The target is UPF0235 protein B6U94_03665 from Thermoprotei: MYKYPIEETRGGVILRISVRTEHVEEKLALEGDSFVFYTPEPPIKGRANAALIRFLHRLFGISTSKIDIIHGVRSKNKIVILRGVSPELITSKIKALFEG

The starting binder is a nanobody, numbered sequentially along its chain: QVQLQESGGGLVQAGGSLRLSCAASGRTSGIEATAWFRQTPGKEREFVAAINFDFNLYLYADSVKGRLTISRGNAKNTVSLQMNVLKPDDTAVYYCAARLYINRKNYGYWGQGTQVTVSS

A model of the two together, with the target as the first chain:
Amino acid sequence: MYKYPIEETRGGVILRISVRTEHVEEKLALEGDSFVFYTPEPPIKGRANAALIRFLHRLFGISTSKIDIIHGVRSKNKIVILRGVSPELITSKIKALFEG
Amino acid sequence: QVQLQESGGGLVQAGGSLRLSCAASGRTSGIEATAWFRQTPGKEREFVAAINFDFNLYLYADSVKGRLTISRGNAKNTVSLQMNVLKPDDTAVYYCAARLYINRKNYGYWGQGTQVTVSS
């Protein structure tokens, strides 16, 4: 069974995400104990961060106003909070995409 | 109906590399996700990696982190598994499997499997 690297917090769910900029395509890889986000965006002026937030909005259906990078804004390794959602909602979405 | 055919298995020394390929034919437009599984005799089938094509979301088992990479192949209906830094524990029959939009409960279509043997 899949191991989902998500953490519950009082205000929602925490994701730990490593970002790879200047990649040929945009994708998210869920590797057991971590997320890796790939983006064509350069590592400048929050462009990779904005791309990550839009990607998570599309993937989980959560308003961008409820998605914040709370650590690592200027780092490859980021901590992202998804506010107002449960770990079960997030894991259910991922399971539906791979398991049904 | 979808048919899947794996290729690229074989014998390789520990530390070596192989590239597996999964070619899909038939009504391939309905494929939502493609995954690799592996199985050794006497053990249950183990998930390795998958792509969900709608969200471009990639999933890897913890046991293969950083060594095995699933990707879209050059041909439209092909998925690859690049296997690097192989260990004897990676020895198994590798299966490609597909899940269709119309049956989202499980992976309903499977290839015949390709043997990967990693010698020490």

The site combines a target strand running from Lys27 to Glu31, helix residues including Leu59 and Leu97, and loop residues near both ends of the chain, notably Tyr2 and Phe98. The binder's CDR2 lies along the strand, sharing backbone hydrogen bonds with it. All structures and effects on binding here are computed, not measured. Each mutant is made from the best design so far, the baseline, and compared with it.

What does F55M+Y58R+R104P do? Binder Phe55 rests against target Arg58, Leu59, Lys93 and Leu97. Binder Tyr58 covers target Lys27 and Ala29, while Arg104 in CDR3 only grazes the target's C-terminus.

Prediction: The mutant is expected to reduce affinity sharply, with no reliable bound structure. Losing aromatic packing or placing arginine beside target Lys27 could be responsible, but the edits cannot be separated.

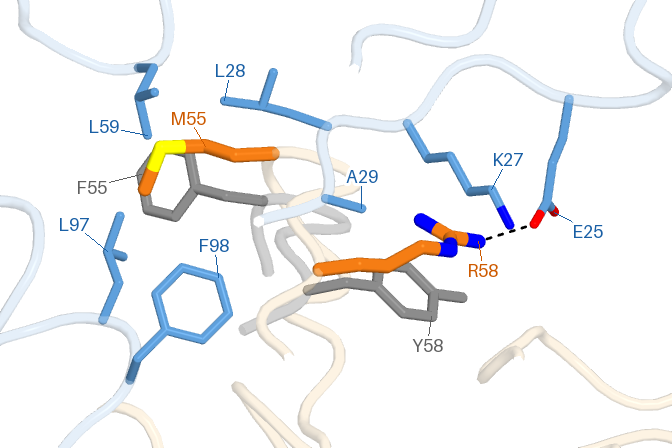
Y58R and F55M near target Lys27, Ala29 and Leu97, with old side chains gray, new ones orange and target residues blue. In every panel, a dashed line is a polar contact in that particular model; the description keeps to bonds found in a majority of the models.

What follows from L59F? Binder Leu59, in CDR2, touches target Tyr2, Leu30 and Phe98.

Prediction: The modelled interface deteriorates greatly, and the binder's placement becomes uncertain. Phenylalanine is still hydrophobic, so the difficulty may be fitting its ring among the present neighbors.

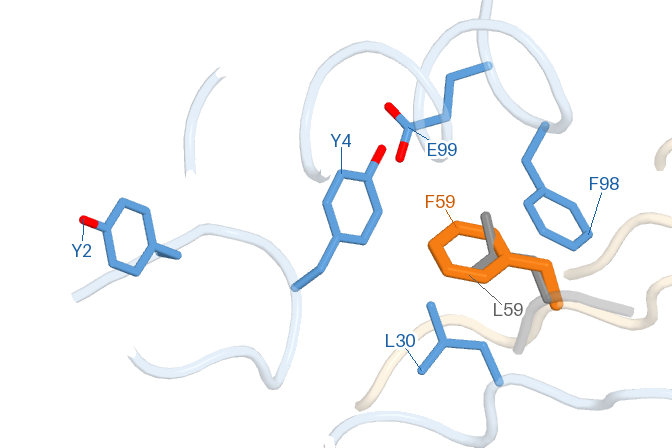
L59F beside target Tyr2, Tyr4, Leu30 and Phe98.

How does L57E fare? Binder Leu57, also in CDR2, sits against target Leu28, Leu59 and Phe98.

Prediction: This mutant is predicted to bind far more weakly and has no dependable pose. Burying a carboxylate among nonpolar side chains is probably too costly.

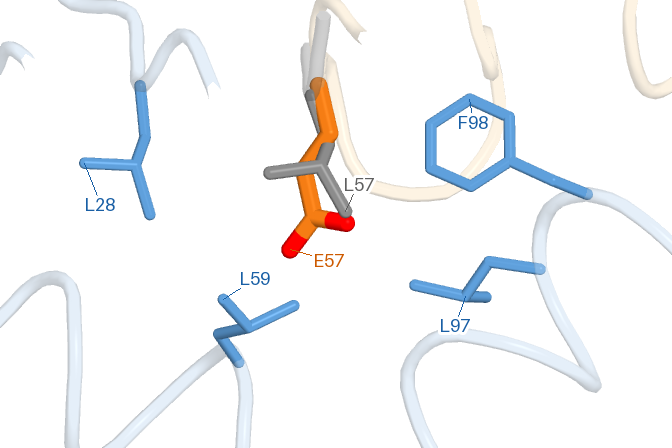
L57E, overlaid on the baseline pose, near target Leu28, Leu59 and Phe98.

What about F53H+L57F+L59F? Binder Phe53, in CDR2, has no lasting target contact, while the two leucines occupy the hydrophobic patches just described.

Prediction: Predicted affinity increases, and this mutant becomes the baseline. His53 makes no lasting contact either. Phe57 keeps the leucine's partners and adds target Leu30, Ile94 and Leu97, while Phe59 meets target Tyr4, Leu30 and Phe98. Since L59F alone fares badly, its effect evidently depends on its companions, perhaps through fuller packing at 57.

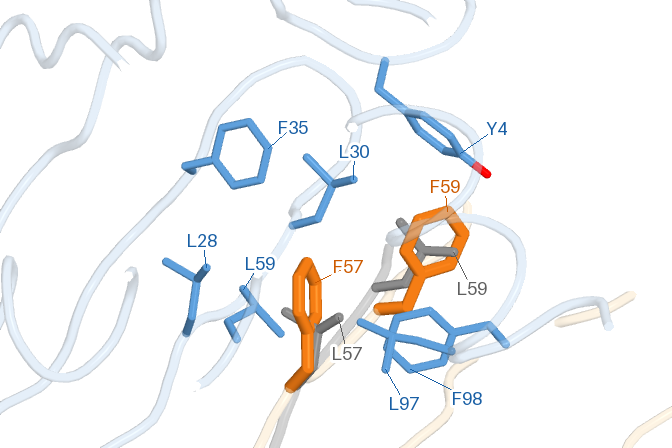
L57F and L59F among target Tyr4, Leu28, Leu30, Leu97 and Phe98.

What happens with I51L+Y58V+Y107F? Binder Ile51, in CDR2, brushes target Phe98. Tyr58 now also hydrogen-bonds to target Glu25, and Tyr107 in CDR3 bonds to the backbone of target Phe98.

Prediction: The edits are predicted to weaken binding severely, leaving no trustworthy complex. Removing both tyrosine hydroxyls may matter, though no edit can be blamed individually.

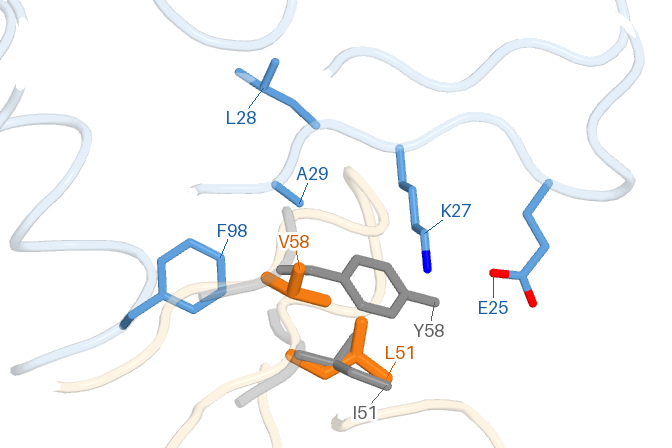
Y58V and I51L near target Glu25, Lys27, Ala29 and Phe98.

How does the interface respond to A50P+N56S+F59Y? In CDR2, Ala50 touches target Phe98, Asn56 contacts target Lys27 and hydrogen-bonds to the backbone of Glu26 and Leu28, and Phe59 meets target Tyr4, Leu30 and Phe98.

Prediction: Predicted affinity decreases steeply, and the docking is unresolved. Proline could distort the binder's strand, serine could be too short, or the added hydroxyl could fit poorly.

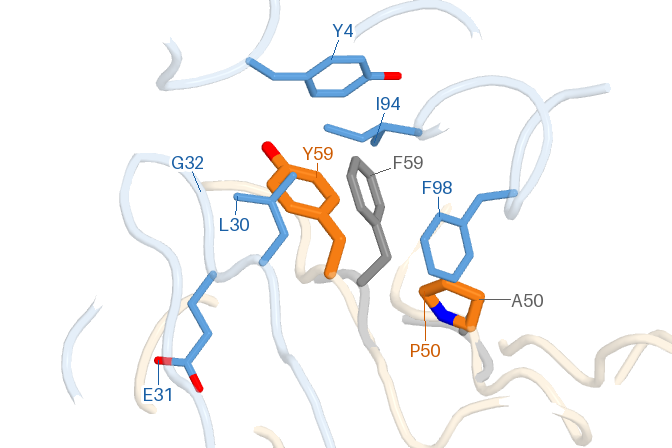
F59Y and A50P, overlaid on the baseline pose, near target Tyr4, Leu30 and Phe98.

What does F57L do? It restores the original leucine where binder Phe57 contacts target Leu28, Leu30, Leu59, Ile94, Leu97 and Phe98.

Prediction: The reversal is expected to reduce affinity greatly, with no convincing bound arrangement. This isolates Phe57 as necessary alongside His53 and Phe59, probably because it fills the hydrophobic pocket more completely.

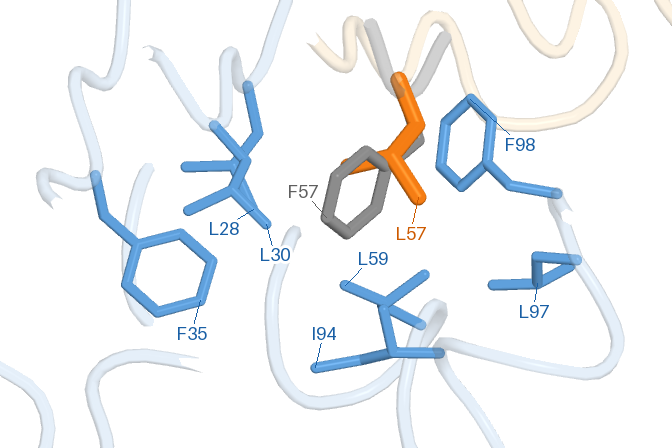
F57L among target Leu28, Leu30, Leu59, Ile94, Leu97 and Phe98.

What is the effect of Y58L? Binder Tyr58 lies over target Lys27 and Ala29, reaches Glu25, and pairs through its backbone with Leu28 and Leu30.

Prediction: The mutant is predicted to bind much more weakly and finds no settled position. Leucine can make the same backbone bonds, so the missing ring, hydroxyl or both likely matter.

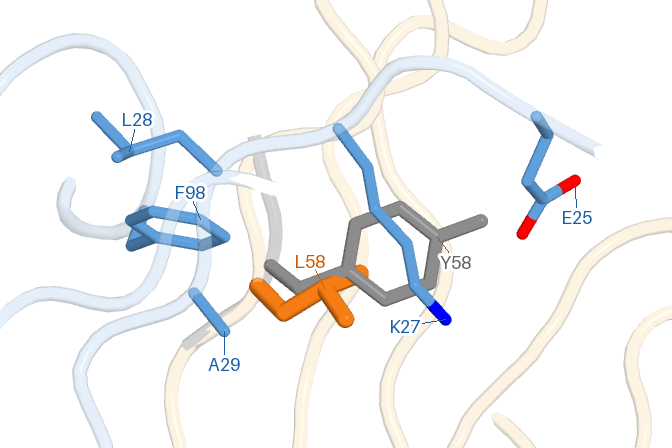
Y58L beside target Glu25, Lys27 and Ala29.

And Y58D? It puts a short acidic side chain in place of the same tyrosine, near target Glu25 and Lys27.

Prediction: The modelled interface deteriorates drastically, and the pose is unreliable. Any attraction to Lys27 apparently cannot replace the tyrosine's packing, and Glu25 may repel the new charge.

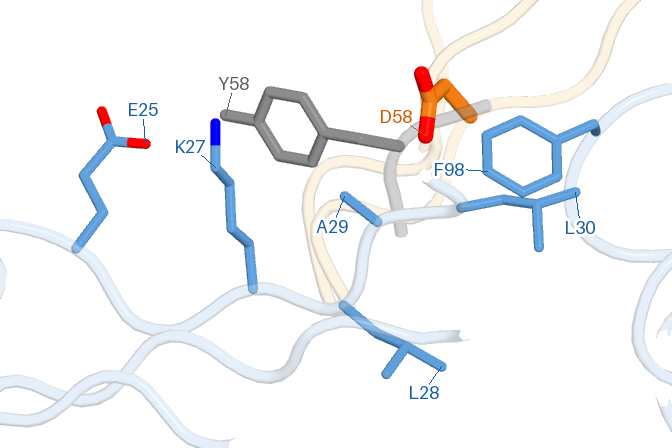
Y58D beside target Glu25, Lys27 and Ala29.

What comes of I51H+F57Y+Y58F? Binder Ile51 is marginally in contact with target Phe98, Phe57 occupies the leucine-rich pocket, and Tyr58 bonds to target Glu25.

Prediction: Predicted affinity decreases sharply, with no credible docking. Both rings remain, but a hydroxyl is added at a nonpolar spot and removed at a polar one. Either change, or the histidine, could be the cause.

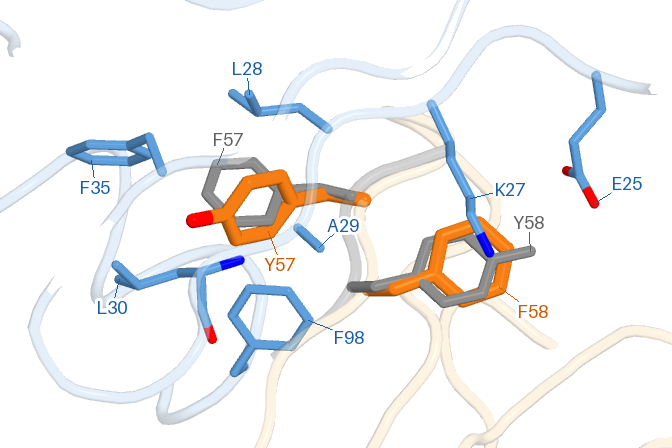
F57Y and Y58F, overlaid on the baseline pose, near target Glu25, Leu28, Leu30 and Phe98.

How does N52T+F55Y+F59N compare? Binder Asn52, in CDR2, hydrogen-bonds to the backbone of target Leu97 and touches Phe98. Phe55 leans on target Arg58, Leu59 and Leu97, and Phe59 on Tyr4, Leu30 and Phe98.

Prediction: These edits are expected to reduce affinity heavily, and no well-defined complex emerges. A lost hydrogen bond and added polarity at hydrophobic contacts are both plausible explanations.

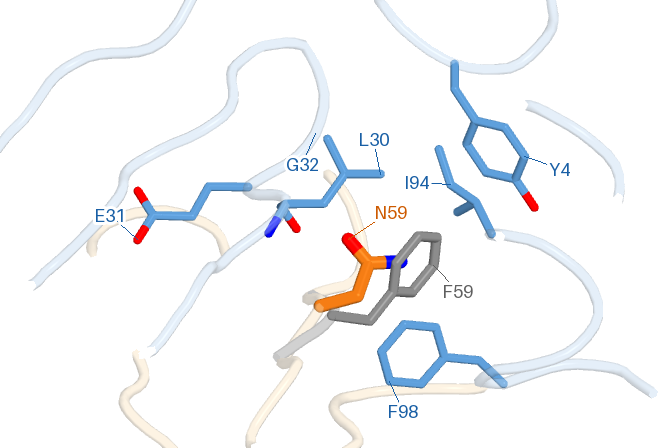
F59N, overlaid on the baseline pose, near target Tyr4, Leu30 and Phe98.

What does A33V do? Binder Ala33, in CDR1, just reaches target Leu97.

Prediction: The edit is predicted to strengthen binding and joins the baseline. Val33 lightly touches target Leu97 and Phe98, while binder Arg99 loses its hydrogen bond to the Leu97 backbone. Valine may fill spare room at the edge, though such faint contacts explain little.

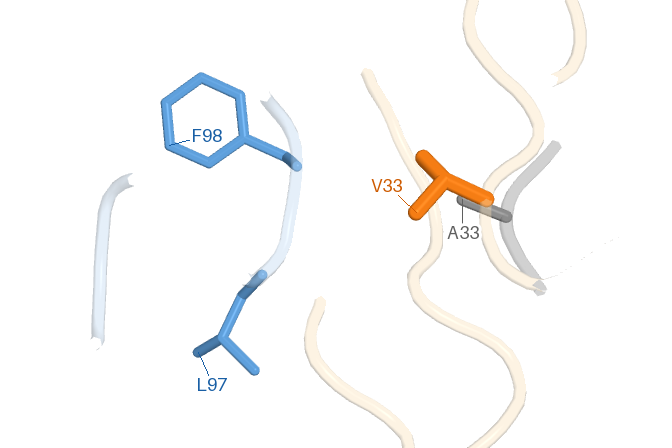
A33V next to target Leu97 and Phe98.

What happens with F59G? In this baseline, binder Phe59 contacts target Tyr2, Tyr4, Leu30 and Phe98.

Prediction: Predicted affinity decreases, though the complex holds together. Gly59 only skims target Leu30 and Phe98. Binder Ala50 and Phe57 gain contact with target Phe98, and Phe57 with Phe35, while binder Phe47 loses Phe98 and Asn52 loses its packing against Leu97. The rearrangement apparently cannot make up for the missing side chain.

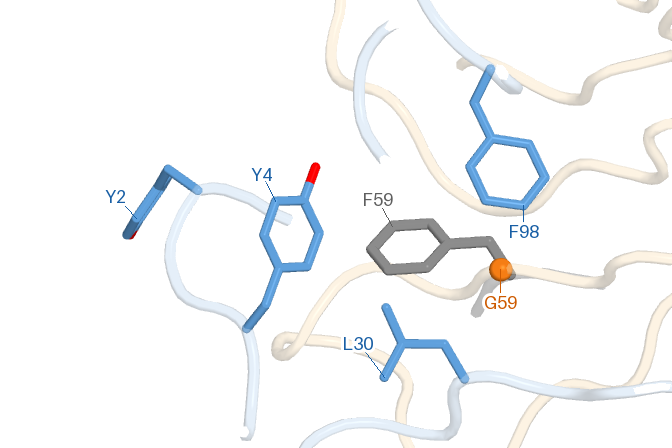
F59G near target Tyr2, Tyr4, Leu30 and Phe98.

And F59I? A branched aliphatic side chain replaces the ring that meets those same target residues.

Prediction: Predicted affinity is about unchanged, so Phe59 stays. Ile59 keeps target Leu30 and Phe98 but loses both tyrosines. Binder Ala50 and Asn52 pick up target Phe98 as Phe47 releases it, and Phe57 reaches target Phe35. Hydrophobic bulk seems to matter more here than aromaticity.

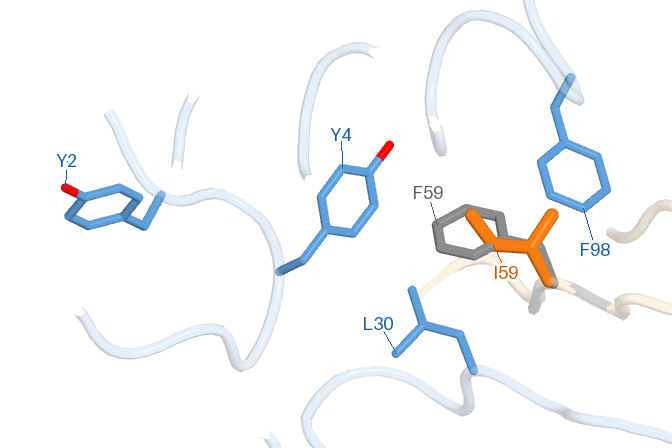
F59I near target Tyr2, Tyr4, Leu30 and Phe98.

What is the effect of G108S? Binder Gly108, in CDR3, makes no persistent contact with the target.

Prediction: The edit is expected to enhance affinity and is carried forward. Ser108 also stays clear of the target, so contacts do not explain the gain. It might steady the loop beside binder Tyr107.

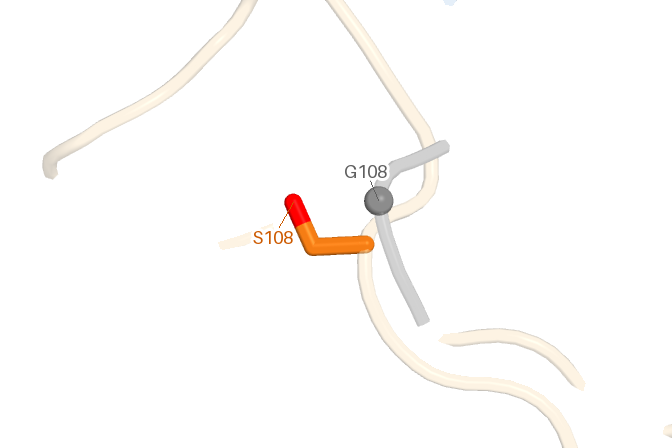
G108S, with no target residue close enough to show.

How does Y101F fare? Binder Tyr101, in CDR3, has no regular partner on the target.

Prediction: The modelled interface is about as good as before, and the baseline stays. Phe101 likewise makes no lasting contact, although binder Phe47 loses touch with target Tyr2. The hydroxyl appears dispensable.

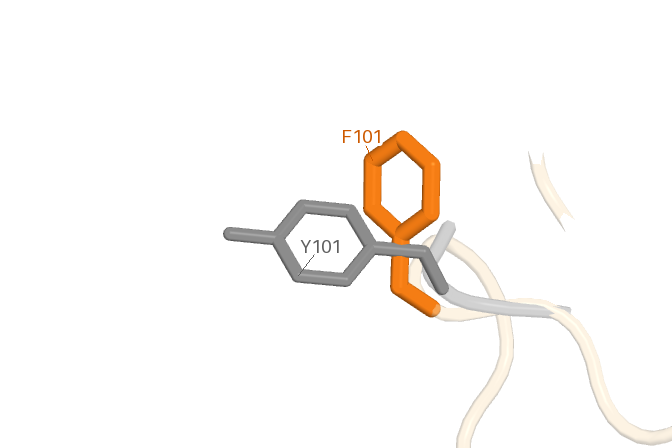
Y101F, with no target residue close enough to show.

The best design carries A33V+F53H+L57F+L59F+G108S. Its interface is confidently modelled, and it is predicted to bind far more tightly than the starting nanobody: QVQLQESGGGLVQAGGSLRLSCAASGRTSGIEVTAWFRQTPGKEREFVAAINHDFNFYFYADSVKGRLTISRGNAKNTVSLQMNVLKPDDTAVYYCAARLYINRKNYSYWGQGTQVTVSS

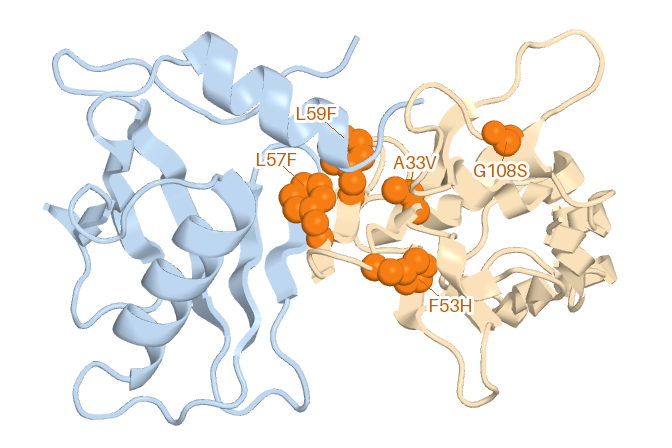
The final complex, with the target pale blue, the binder pale orange and side chains that differ from the start as orange spheres.

For this target, the predictions favor a CDR2 that pairs with the backbone of target Leu28 and Leu30 and buries hydrophobic side chains alongside. Binder position 57 does best with phenylalanine among the target's leucines. Position 58 favors tyrosine, covering target Lys27 and Ala29 and reaching Glu25. With Phe57 in place, position 59 takes phenylalanine or isoleucine against target Leu30 and Phe98. Val33 and Ser108 also help, for less clear reasons.

Around this core, the best design retains Phe47 and Phe55 for packing, Lys65 for a salt bridge to target Asp33, and Asn52, Asn56, Tyr60, Arg99 and Tyr107 for hydrogen bonds to the target backbone, though none is tested alone. The predictions argue against glutamate at 57, leucine or aspartate at 58, glycine at 59, and pairing Phe59 with Leu57.